Substitutions in a minibinder against a chitin-binding domain protein

The target is a chitin-binding type-2 domain-containing protein from Pterygota.

Target sequence: MEFPLLLLTLGIPIIIYVNAQTEKNSSEPLPYPTYERIPRGLTFTCKSRGPGYFADPEAGCQVWHWCLPSGAKYSFLCPNGTLFNQRVRVCDWWFNVDCMDAPNNYNVNDDLYKNADGKPI

Starting binder: MEKEVEVEGKKYRVSTKNAPDDVPVRLIAKRLIDGLPVSTMPDEDGNYSMVMFDPKDNRIEVKIEKLN

All structures and binding outcomes here are computer predictions, not measurements.

1. Q: The starting binder is the first template. Its Val51 contacts target Leu77, and Asp57 forms a salt bridge with target Arg37. How does Val51Ile with Asp57Gly fare? A: It ranks worse. Ile51 preserves valine's packing and backbone hydrogen bond, so the lost salt bridge is the likelier cause.

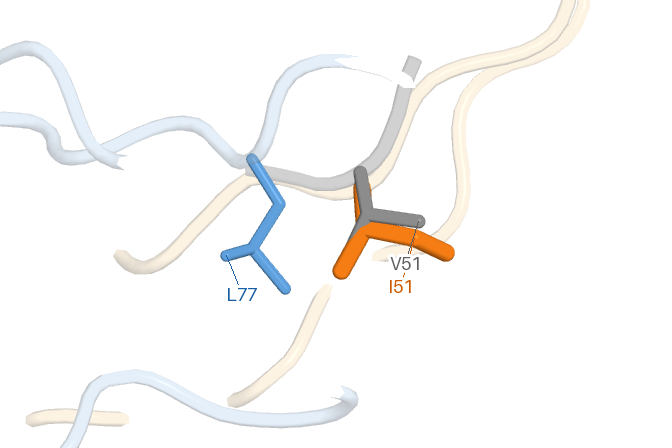
Val51Ile beside target Leu77, with the old side chain gray, the new one orange and the target blue. The close-ups each come from a single predicted structure, whose polar contacts are dashed; the description keeps to bonds found in a majority of the models.

2. Q: Binder Val51 pairs with target Leu77, while Met52 lies against target Tyr74 and Phe76. What do Val51Thr and Met52Ile do? A: The mutant scores below the template. Thr51 loses the backbone bond and Ile52 retains only Phe76, suggesting a loosened strand.

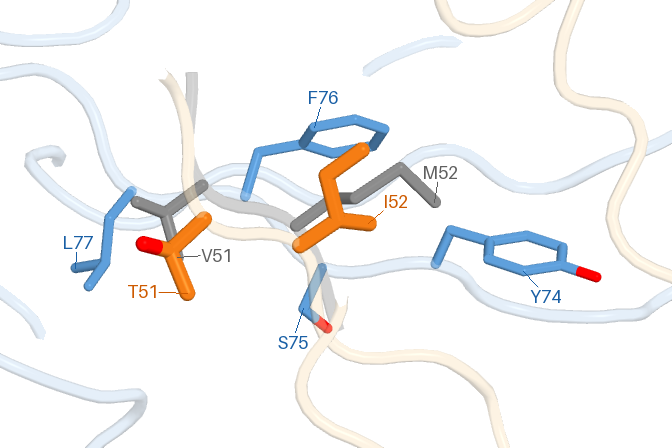
Met52Ile and Val51Thr near target Tyr74, Phe76 and Leu77.

3. Q: Met52Leu changes that same aromatic contact, and Arg59His replaces a hydrogen-bond donor to target Glu36's backbone. What follows? A: Predicted binding is far weaker. The model cannot place this mutant reliably, leaving the cause unclear.

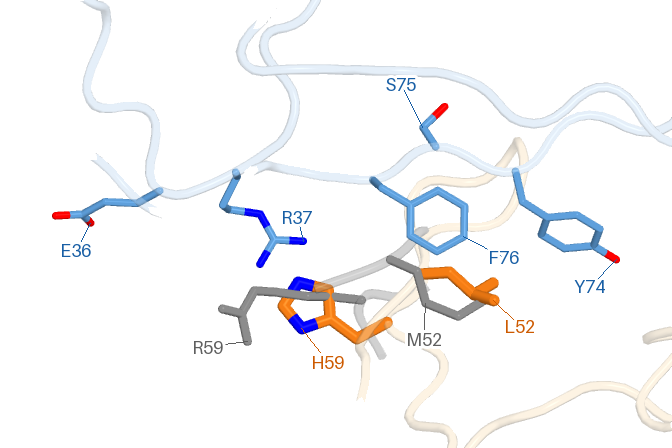
Met52Leu and Arg59His with target Glu36, Tyr74 and Phe76.

4. Q: Binder Phe53 touches target Arg37, Ile38, Ser75 and Leu77, and Asp54 touches target Tyr74. What about Phe53Ile with Asp54Ile? A: It ranks far worse, with no dependable pose. Consecutive branched side chains may fit this strand poorly.

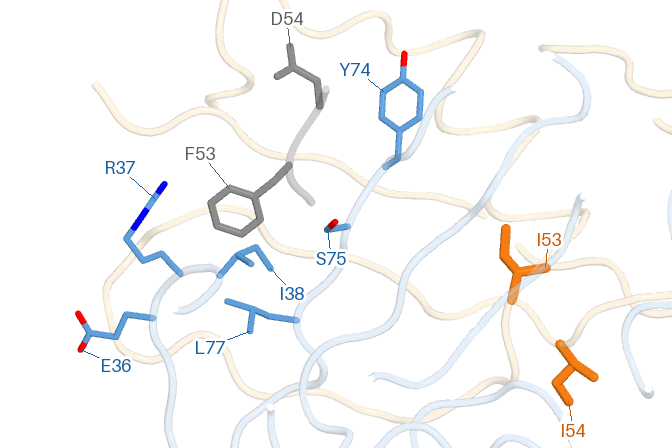
Phe53Ile and Asp54Ile laid onto the template's pose, near target Arg37, Ile38 and Tyr74.

5. Q: Phe53Tyr adds a hydroxyl to that ring, and Pro55Glu replaces a loop residue resting on target Tyr74. How does the pair rank? A: Better, and it becomes the template. Tyr53 gives up target Leu77, while Glu55 hydrogen-bonds to target Lys73's backbone. That bond may help, but neither substitution is tested alone.

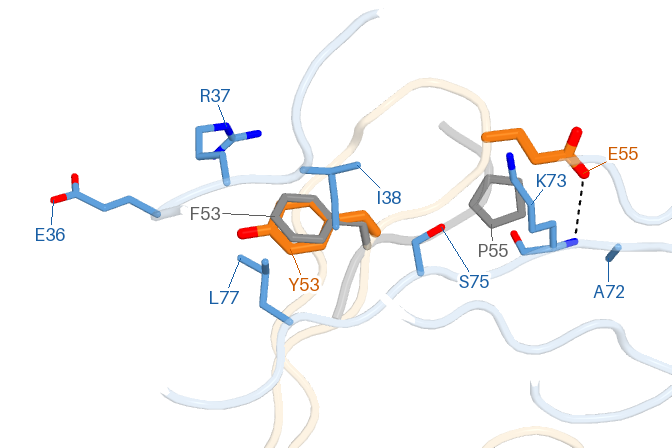
Phe53Tyr and Pro55Glu near target Arg37, Ile38 and Lys73.

6. Q: Binder Val51 now only grazes target Phe76, and Ile60 grazes target Tyr74. What comes of Val51Asp with Ile60Ala? A: It scores about level with the template, which stays. The pose shifts, but neither new residue makes firm contact, so perhaps little was at stake.

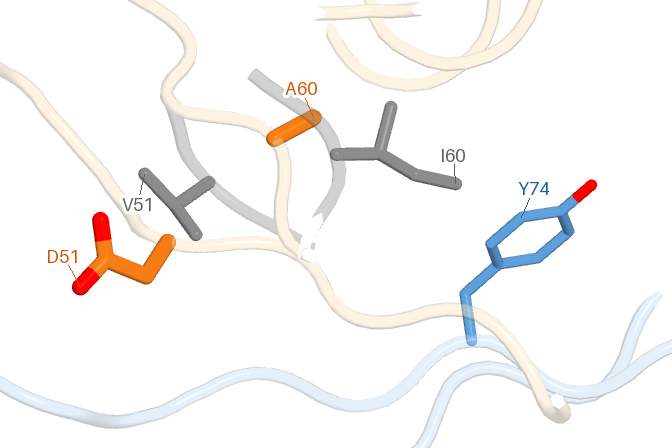
Val51Asp and Ile60Ala with target Tyr74.

7. Q: Binder Lys3 has no stable target contact, and Glu55 bonds to target Lys73. What do Lys3Ile and Glu55Pro do? A: They are predicted to stabilize the complex, and both carry forward. Pro55 meets target Lys73 and Tyr74, and in a shifted pose binder Arg31 reaches target Trp64 and the Arg89 backbone. This reseating may explain the gain.

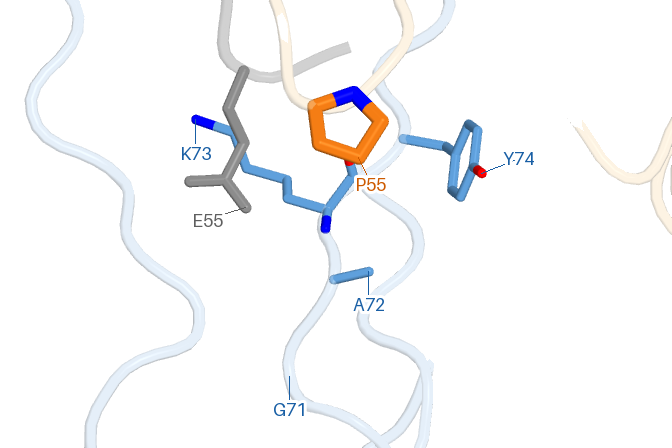
Glu55Pro beside target Lys73 and Tyr74.

8. Q: Arg31, on the binder's helix, contacts target Tyr53, Trp64, Trp66 and Arg89; loop residue Met41 touches target Trp93. How does Arg31Tyr with Met41Ile fare? A: It is far inferior by the score. Tyr31 meets target Trp66 and Tyr113 without the Arg89 bond, and Ile41 scarcely reaches Trp93. Either loss could matter.

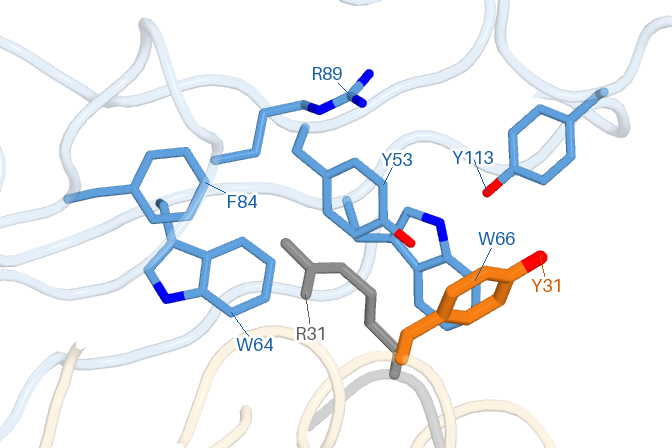
Arg31Tyr among target Tyr53, Trp64, Trp66 and Tyr113.

9. Q: Binder Tyr53 contacts target Ile38 and Ser75; Arg59 bonds to target Glu36 but sits near the like charge of target Arg37. What about Tyr53Phe with Arg59Leu? A: The mutant scores far below the template. Phe53 gains packing, whereas Leu59 cannot make arginine's hydrogen bond, whose loss probably outweighs any relief of repulsion.

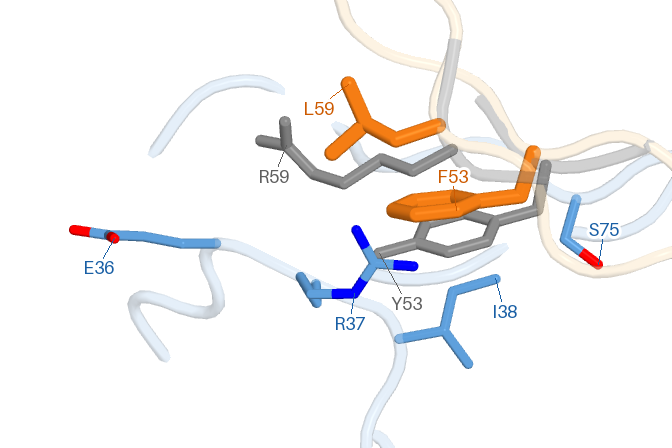
Tyr53Phe and Arg59Leu near target Glu36, Arg37 and Ile38.

10. Q: Arg31Phe replaces the donor to target Arg89, and Asp54Thr alters a contact with target Tyr74. What results? A: Much weaker binding is predicted. Thr54 keeps Tyr74, but the pose moves and Phe31 lies on target Trp66 and Tyr113. The resemblance to Tyr31 suggests that rings replace arginine poorly here.

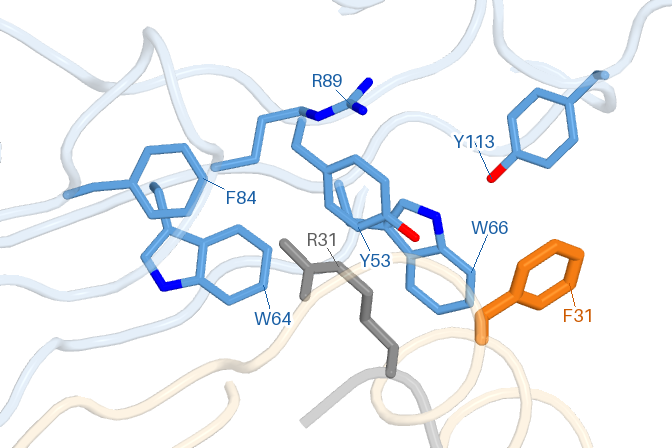
Arg31Phe among target Trp66, Arg89 and Tyr113.

11. Q: Binder loop residue Ser39 touches target Asp92, and binder Tyr53 rests on target Ile38. How does Ser39Tyr with Tyr53Val rank? A: Far worse. Tyr39 merely brushes target Val90 and Cys91, while Val53 keeps Ile38. Excess bulk in the loop or the missing ring at 53 could be responsible.

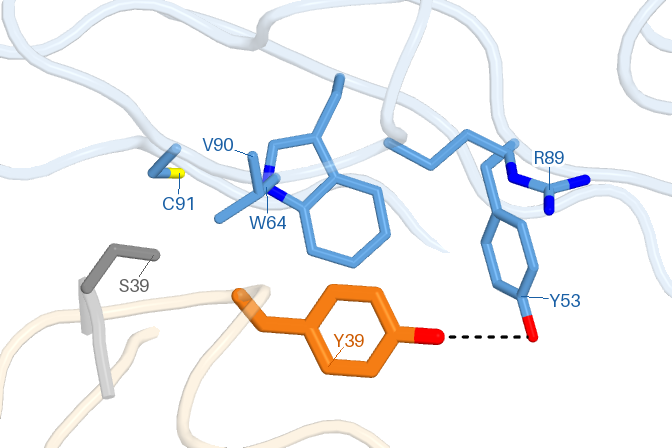
Ser39Tyr near target Val90 and Cys91, with the old binder laid onto the new pose.

12. Q: Binder helix residue Ile33 has no lasting target contact, while binder Tyr53 meets target Ile38 and Ser75. What do Ile33Glu and Tyr53Phe do? A: The mutant is predicted to bind far more tightly and becomes the template. Glu33 makes no stable contact, Phe53 adds packing on target Arg37, Ser75 and Leu77, and a shift brings binder Leu27 onto target Leu68 and Tyr74. Broader packing plausibly helps, though Phe53 cannot take sole credit.

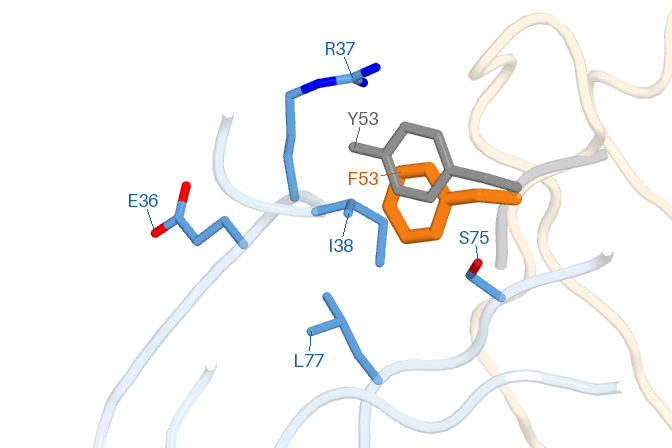
Tyr53Phe among target Arg37, Ile38, Ser75 and Leu77.

13. Q: Binder Arg31 now hydrogen-bonds to target Tyr53, and Val51 pairs with target Leu77. What about Arg31Lys with Val51Pro? A: The pair is predicted to destabilize the complex greatly. Pro51 retains Leu77, but Lys31 bonds to target Arg89 instead, and binder Leu36 leaves target Leu112 and Tyr113. That loop's displacement may be the cost.

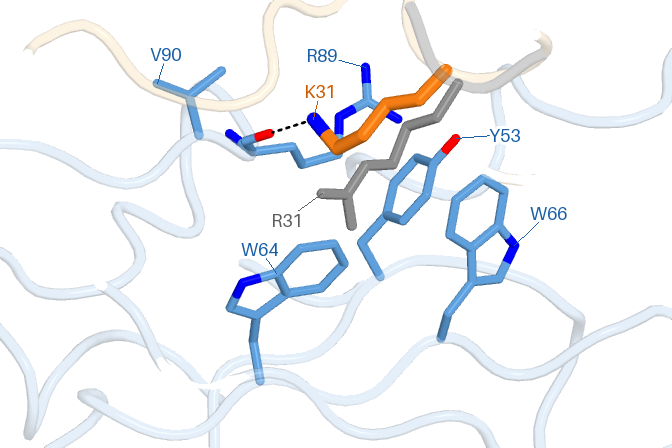
Arg31Lys near target Tyr53 and Arg89, with the old binder laid onto the new pose.

14. Q: Binder helix residue Val23 skims target Tyr74, and loop residue Val38 skims target Trp64. How does Val23Met with Val38Trp fare? A: It ranks far worse. Met23 packs against Tyr74, and Trp38 against target Trp64 and Phe76. However, binder Leu36 again moves and Pro37 loses its bond to target Tyr53, so added bulk seems to displace more useful contacts.

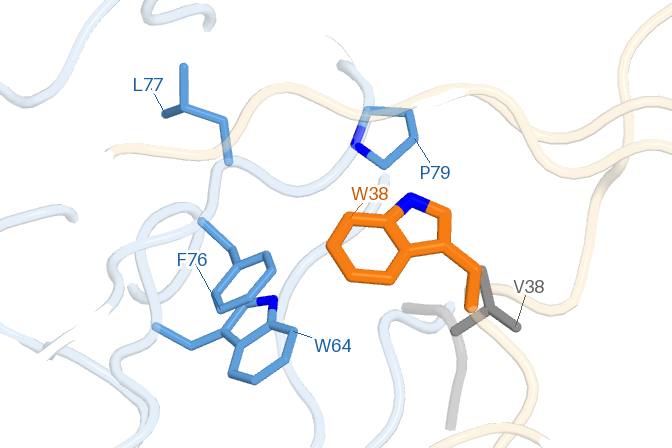
Val38Trp near target Trp64 and Phe76, with the old binder laid onto the new pose.

15. Q: What if Val23Met, beside target Tyr74, instead accompanies Arg31Tyr, which replaces a contact with target Tyr53 and Trp66? A: This mutant scores far below the template. Met23 makes only glancing contact, and Tyr31 packs among the target's rings and bonds to its Arg89. The same loop contacts disappear, again a plausible cause.

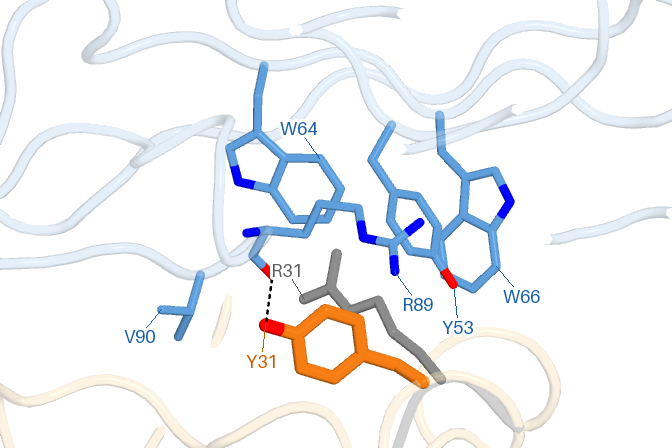
Arg31Tyr near target Tyr53, Trp66 and Arg89, with the old binder laid onto the new pose.

16. Q: Binder Phe53 covers target Ile38 and Leu77, and Asp57 pairs with target Arg37. What follows Phe53Asn with Asp57Phe? A: The mutant is far inferior by the score. No reliable pose emerges, but removing both a packing ring and a complementary charge is probably costly.

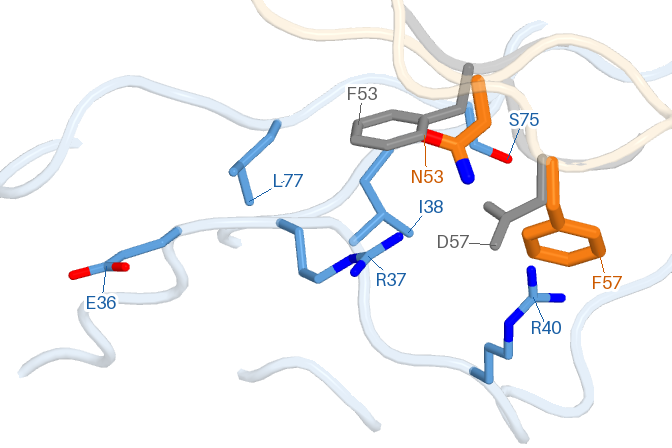
Phe53Asn and Asp57Phe with target Arg37, Ile38 and Leu77.

The best design overall is mutant 12: MEIEVEVEGKKYRVSTKNAPDDVPVRLIAKRLEDGLPVSTMPDEDGNYSMVMFDPKDNRIEVKIEKLN

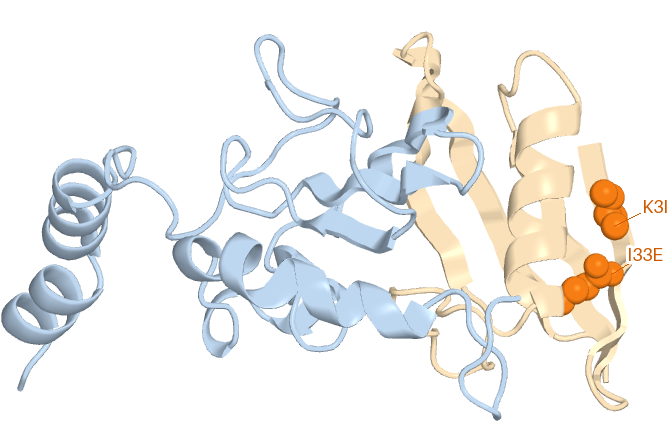
The final complex, with the target pale blue, the binder pale orange and side chains that differ from the start as orange spheres.

This design ranks far better than the start, yet differs only by Lys3Ile and Ile33Glu. Neither residue steadily touches the target, so their own contacts do not explain the gain; they may influence how the binder folds or sits.

The predictions favor a binder strand paired with the backbone of target Ser75 and Leu77, carrying hydrophobic Val51 and Met52 and an aromatic ring at 53, followed by Asp54 and Pro55 against target Tyr74. They also favor acidic Asp57 opposite target Arg37, and Arg59 as a donor to target Glu36. On the binder's helix, they favor aliphatic Leu27 and Ile28 against the target's aromatic face, with Arg31 reaching target Tyr53. In the following loop, they favor keeping Leu36 and Pro37 against target Leu112 and small residues at 38 and 39. Although substitutions were tried only in pairs, the predictions argue against replacing binder Arg31, Asp57 or Arg59, removing the ring at 53, or crowding that loop.